# Substitutions in a nanobody against a mycobacterial MarR family transcriptional regulator

Target, a MarR family regulator from Mycobacterium: MTQSDGRHHESGIRAEEFLRKRLLLDGLAMCVPMAHVTSVMRREQLADTVAGQQDVVLHTIRSLLDDGLMKIGEILGASDERVVPWDLSIDAAMDRVRDLFVGHCDEPTLWDLTIWLQLTPEGERLAESLQSRQ

Starting nanobody: QVQLQESGGGLVQAGGSLRLSCAASGITFSDADMAWYRQTPGKQRERIAIIFPNNASAYVDSVKGRFTISRDDAKNTMYLQMNSLIPEDTAVYYCNLILFSPNSFDSFWGRGTQVTVSS

The site combined target helices bearing R22, D26, A29, H36, S39 and R43 with loops bearing M30, P33, E81 and L113. In the starting design, binder F52 in CDR2 lay against target M30, P33, A35, H36 and L113, and binder F100 in CDR3 against target R22, D26 and H36. Binder framework residue R47 formed a salt bridge with target E81.

All structures and binding effects described here were predicted by computation, not measured. Numbering is sequential along each chain and follows no antibody scheme. Each trial modified the current lead, the best nanobody up to that point.

## Trial 1: D33G, A56G, F100G and S101D

Binder D33 had hydrogen-bonded to target H36, A56 had touched target L113, F100 had rested on target R22, D26 and H36, and S101 had made a backbone hydrogen bond to target R22. The substitutions were predicted to be very harmful and were discarded. No reliable pose emerged. Lost packing and the flexibility of glycine were plausible causes, although no substitution was tested alone.

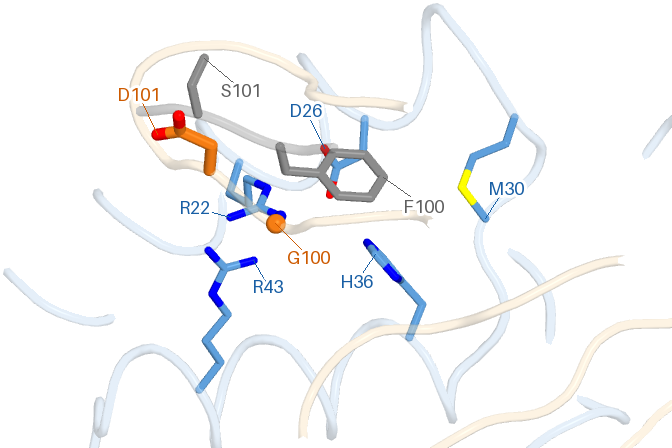
F100G and S101D near target R22, D26 and H36, with old side chains gray, new ones orange and target residues blue. Only one of the repeated predictions is pictured each time, with dashes for its possible hydrogen bonds; the text goes by what most predictions agree on, which may be fewer bonds.

## Trial 2: A58K

Binder A58, in CDR2, had touched target L113. Lysine left predicted affinity about the same and was not adopted. It packed against target I75 and W116 and formed a salt bridge with target E81, while binder E46 lost target A78 and binder I98 lost target A29. These gains and losses may have cancelled.

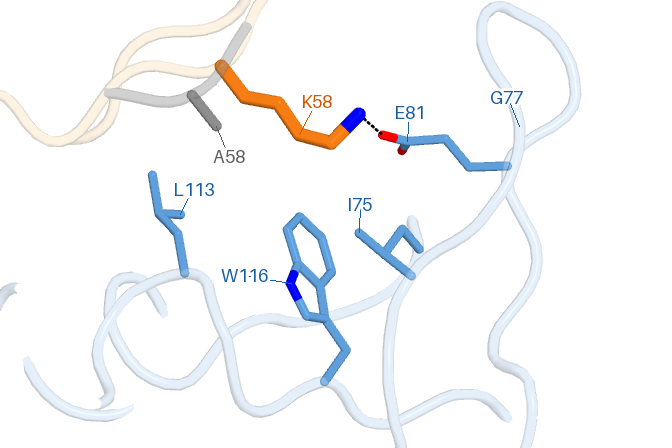
A58K among target I75, E81, L113 and W116.

## Trial 3: P53E

Binder P53, in CDR2, had rested against target S39. With glutamate, predicted affinity fell sharply, and the starting design remained the current lead. The variant could not be placed with confidence, so no contacts were available to explain the fall.

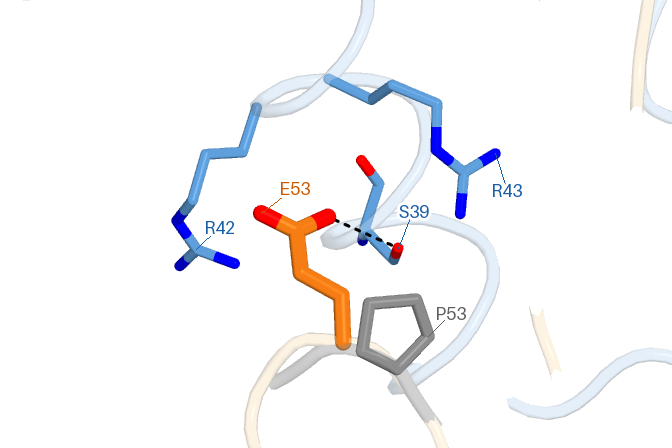
P53E beside target S39, R42 and R43.

## Trial 4: A58T

Threonine replaced binder A58, the alanine next to target L113. The substitution was predicted to be harmless but offered no gain and was not kept. T58 touched target W116 instead, apparently an even exchange of packing partners.

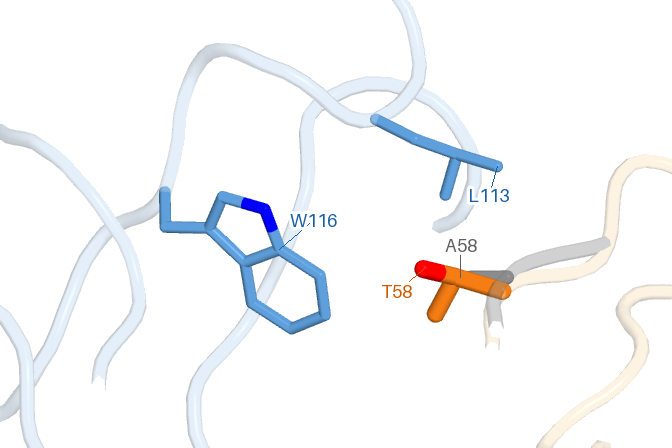
A58T with target L113 and W116.

## Trial 5: N54G, A58K, L99H and P102S

In CDR2, N54 had grazed target A35, T38 and S39, and A58 had touched target L113. In CDR3, L99 had lacked a stable partner, and P102 had brushed target K21, R22 and L25. The set was expected to enhance affinity and became the current lead.

Binder K58 again engaged target E81 and W116, G54 and S102 made only faint contacts, and H99 made no lasting one. Packing by binder E46 and I98 was lost. Since A58K alone had been neutral, the gain presumably involved the other substitutions, but the contacts did not show how.

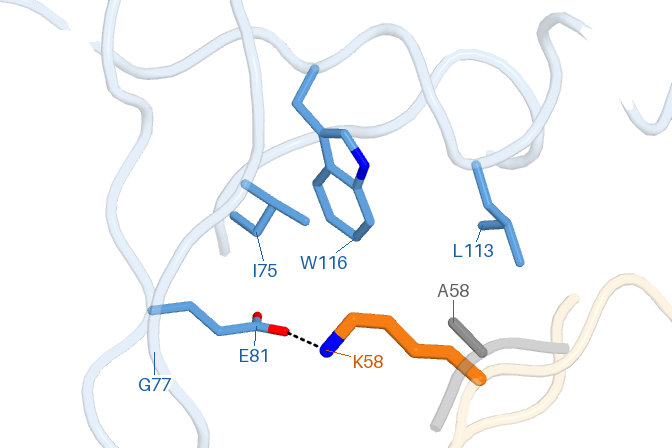
A58K near target I75, E81, L113 and W116.

## Trial 6: D33Y

Binder D33, in CDR1, had hydrogen-bonded to target H36. The tyrosine variant was inferior by the score and was dropped. Y33 kept that bond and packed against target M30 and H36, but the pose shifted and binder F52 lost target A35 and H36. The large ring may have crowded this part of the interface.

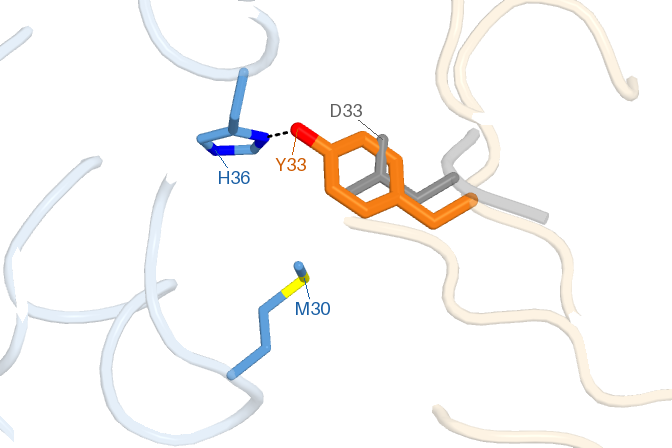
D33Y beside target M30 and H36.

## Trial 7: D33N

Asparagine replaced the same binder aspartate, the hydrogen-bond partner of target H36. Predicted affinity rose, and D33N was carried forward. The bond persisted with a side chain of nearly identical size, which suggested that the benefit came from removing a negative charge that was costly to shield from water.

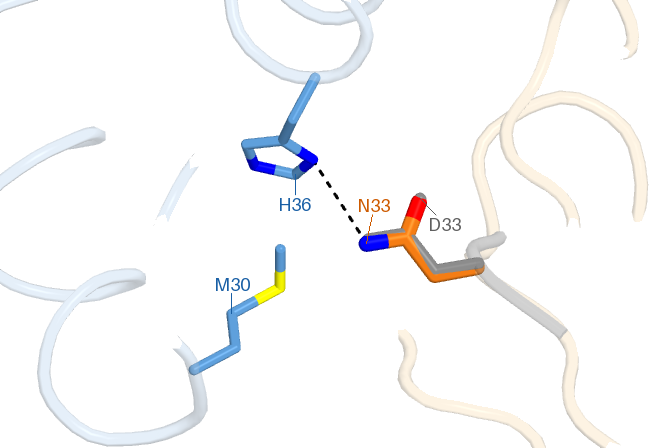
D33N with target M30 and H36.

## Trial 8: F52I, S57P, S104R and F105M

In CDR2, F52 had packed against target P33, A35, H36 and L113, and S57 had grazed that leucine. In CDR3, S104 had made a backbone hydrogen bond to target R22, and F105 had touched target L28 and A29. The combination was predicted to be severely damaging and was rejected.

The CDR3 contacts survived, but binder I52 lost target P33 and L113, and P57 had no steady partner. Binder A56 also left target L113, and the K58 salt bridge broke, although new backbone bonds appeared elsewhere. Disruption of CDR2 by isoleucine, proline or both was a likely cause.

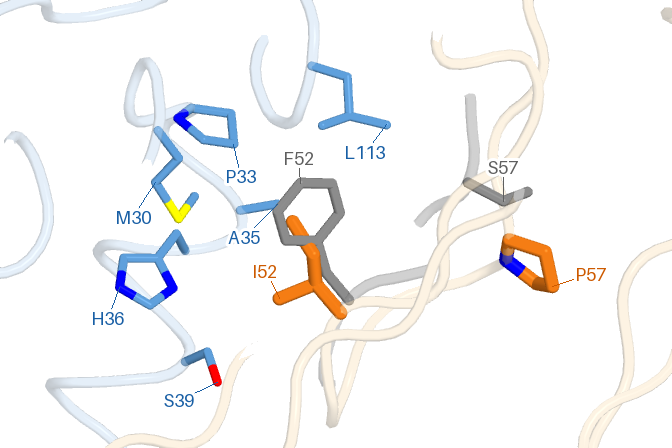
F52I and S57P near target P33, A35, H36 and L113.

## Trial 9: P53E

Binder P53 still rested against target S39 in the current lead. Glutamate was predicted to be helpful this time and was kept. E53 retained that contact and added a salt bridge with target R43, the probable source of the gain, although binder F52 lost target A35. The contrast with trial 3 implied a dependence on the intervening substitutions, perhaps the flexible neighbouring G54.

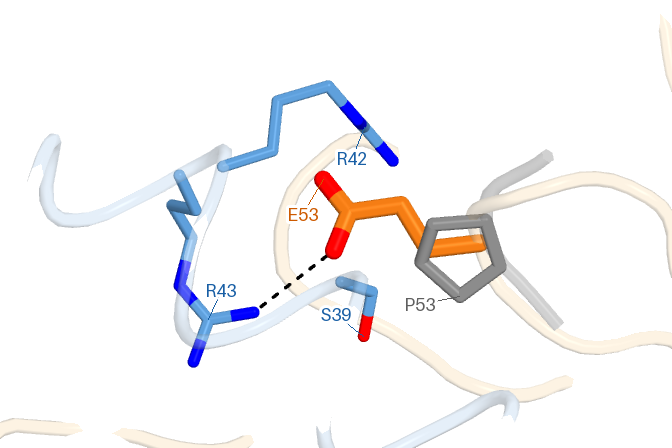
P53E with target S39, R42 and R43.

## Trial 10: F52I, A56L, K58H and S104E

Binder F52 had touched target P33 and L113, A56 had shared that leucine, K58 had engaged target E81 and W116, and S104 had skimmed target R22 and Q131. The set was expected to reduce affinity greatly and was discarded. No dependable pose was obtained. Altered packing around target L113 and removal of the lysine charge could each have contributed.

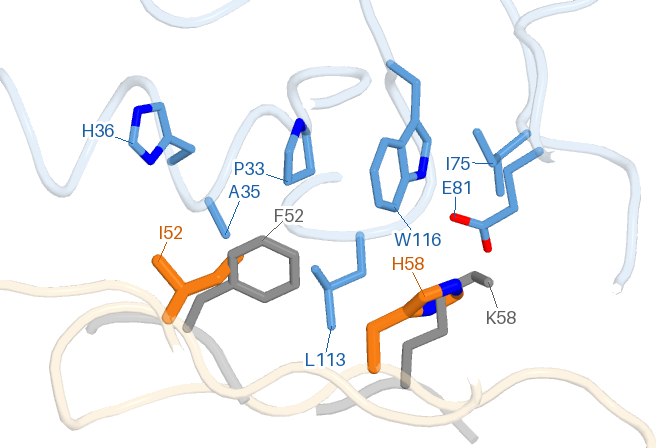
K58H and F52I near target P33, E81, L113 and W116.

## Trial 11: N33H

Binder N33 had hydrogen-bonded to target H36. Histidine was predicted to be tolerated, with no real gain, so asparagine stayed. H33 kept the bond and packed against target M30 and H36, and binder F52 regained target M30. The position appeared to accept a mostly neutral polar residue smaller than tyrosine, without rewarding the extra packing.

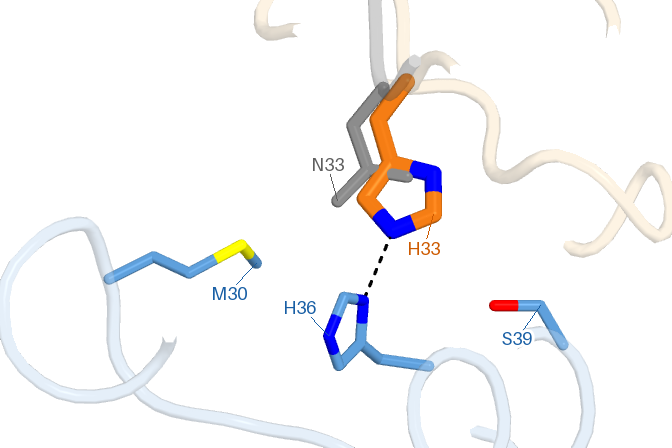
N33H beside target M30, H36 and S39.

## Trial 12: F29V, S57T, I98R and S104G

Binder F29, in CDR1, had made no stable contact. The others had made only glancing ones: S57 with target L113, I98 with target A29, and S104 with target R22 and Q131. The variant was superior by the score and became the current lead.

In CDR3, R98 hydrogen-bonded to the backbone of target A29, while V29, T57 and G104 made little or no contact. Binder F100 gained packing with target A29 and backbone hydrogen bonds to target R22 and R43. Binder D31 lost its packing and salt bridge with target R43, and N33 its bond to target H36. A better-seated CDR3 may have outweighed these losses, but no single substitution could be credited.

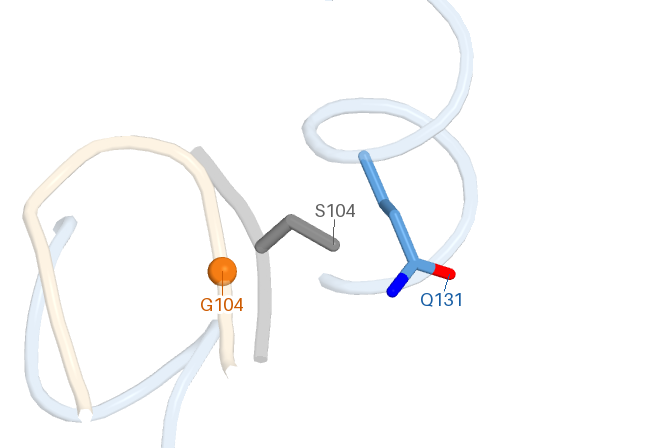
S104G near target Q131.

## Trial 13: D31F, E53N, G54E and S102Y

Binder D31 had grazed target R43, E53 had touched target S39 and formed a salt bridge with R43, G54 had brushed target S39 and R42, and S102 had rested on target F18. Predicted affinity fell steeply, and the set was dropped.

Binder F31 packed against target R43 and Y102 against target F18, but N53 lacked the salt bridge and E54 found no steady partner. Binder F100 also lost its bond to target R22 and its packing with target A29. The losses at positions 53 and 100 probably mattered more than the added contacts.

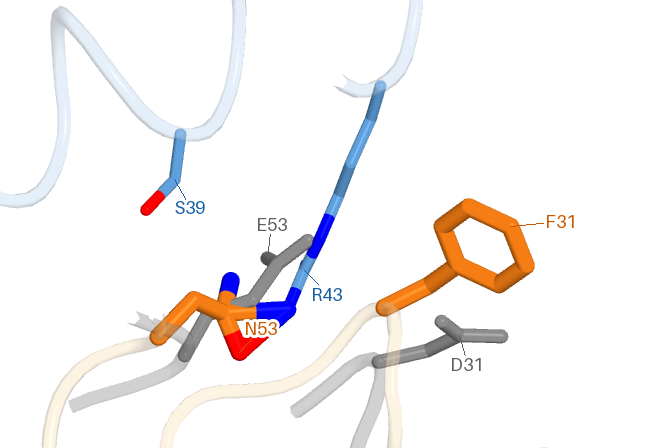
E53N and D31F beside target S39 and R43.

## Trial 14: F52T, T57A, S101Y and S102K

Binder F52 had packed against target P33 and L113, T57 had skimmed that leucine, S101 had made a backbone hydrogen bond to target R22, and S102 had touched target F18. The variant was far inferior by the score and was not kept. Its pose was uncertain. Loss of the F52 ring was a plausible cause, though it could not be separated from the other changes.

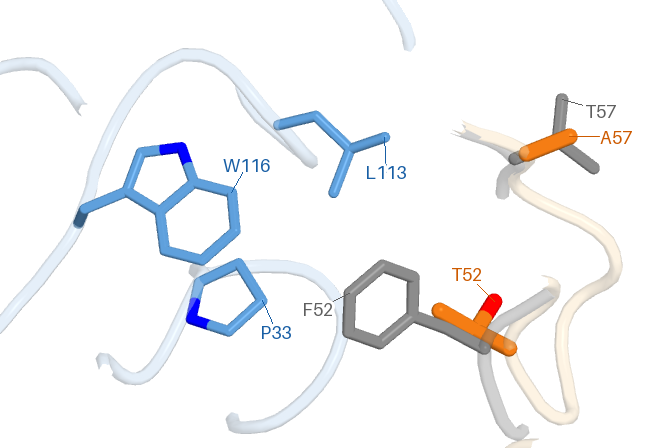
F52T and T57A, laid onto the earlier design's pose, near target P33, L113 and W116.

## Trial 15: D31F, F100L, S102F and N103S

Binder F100 had packed against target D26, A29, M30 and H36, with backbone bonds to target R22 and R43. Binder S102 had touched target F18, while D31 and N103 had grazed target R43 and Q134, respectively. The substitutions were predicted to be highly damaging, and the current lead stood. No trustworthy pose resulted. Leucine may have failed to replace the broad F100 ring, or phenylalanine may have been too bulky at position 102.

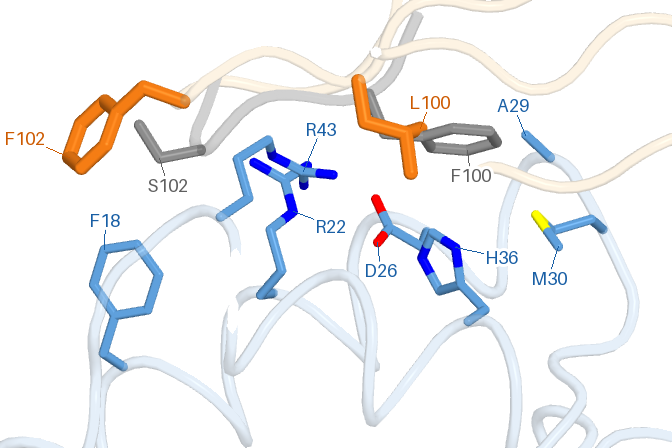
F100L and S102F among target F18, R22, D26, M30 and H36.

## Trial 16: E53P, F100L, S102L and F105Y

Binder E53 had engaged target S39 and R43, F100 had covered the patch around target D26 and H36, S102 had touched target F18, and F105 had touched target A29. The set was predicted to be strongly harmful and was rejected. The complex could not be modelled reliably. Removing both the E53 charge and the F100 ring offered a possible explanation.

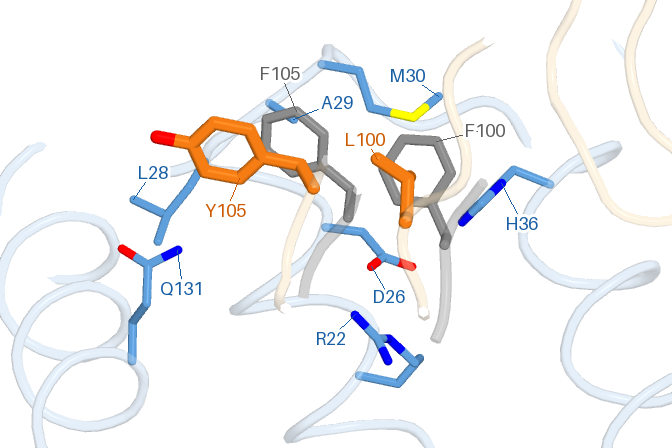
F100L and F105Y near target D26, L28, A29 and H36.

## Trial 17: F105T

Binder F105, in CDR3, had packed only against target A29. Threonine was predicted to be advantageous and was adopted. It kept the same contact, so the contacts alone did not explain the gain. A small polar residue may have suited the position better than an underused hydrophobic ring.

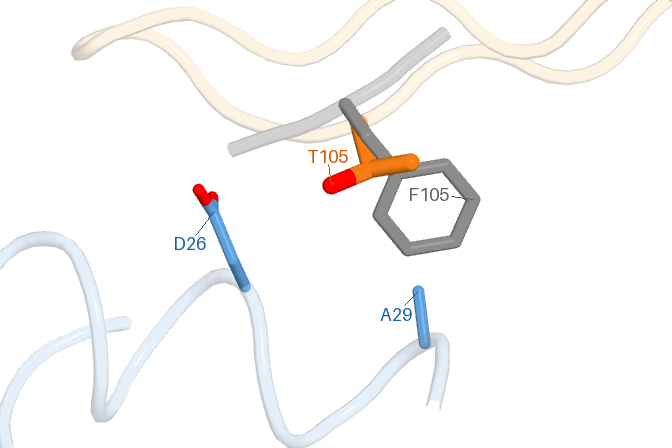
F105T beside target D26 and A29.

## Final design and preferences of the target

The best design came from trial 17 and was far superior to the start by the score, with a confidently predicted interface. It carried F29V, D33N, P53E, N54G, S57T, A58K, I98R, L99H, P102S, S104G and F105T.

Final nanobody: QVQLQESGGGLVQAGGSLRLSCAASGITVSDANMAWYRQTPGKQRERIAIIFEGNATKYVDSVKGRFTISRDDAKNTMYLQMNSLIPEDTAVYYCNLRHFSSNGTDSFWGRGTQVTVSS

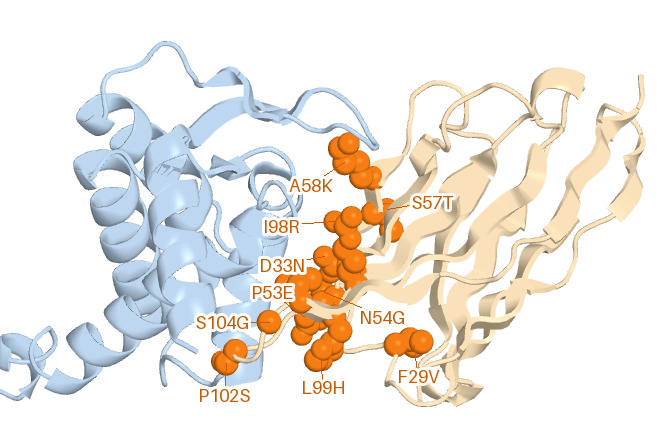
The final complex, with the target pale blue, the binder pale orange and side chains that differ from the start as orange spheres.

The predictions favored an interface built on aromatic packing, with binder F52 against target P33 and L113, and binder F100 against target D26, A29, M30 and H36. Every variant lacking either ring fared far worse, although each also carried other substitutions.

Around these rings, the favored design placed complementary charges: binder E53 opposite target R43, and binder R47 and K58 opposite target E81. Binder R98 bonded to the backbone of target A29. Context mattered, since E53 was predicted to help only after other changes, K58 was neutral alone, and R98 was never isolated.

At binder position 33, the predictions favored asparagine or histidine over charged aspartate or bulky tyrosine, and at position 105, threonine over phenylalanine. They argued against replacing F52 or F100, and against adding large side chains for extra contacts at the expense of those the two rings already made.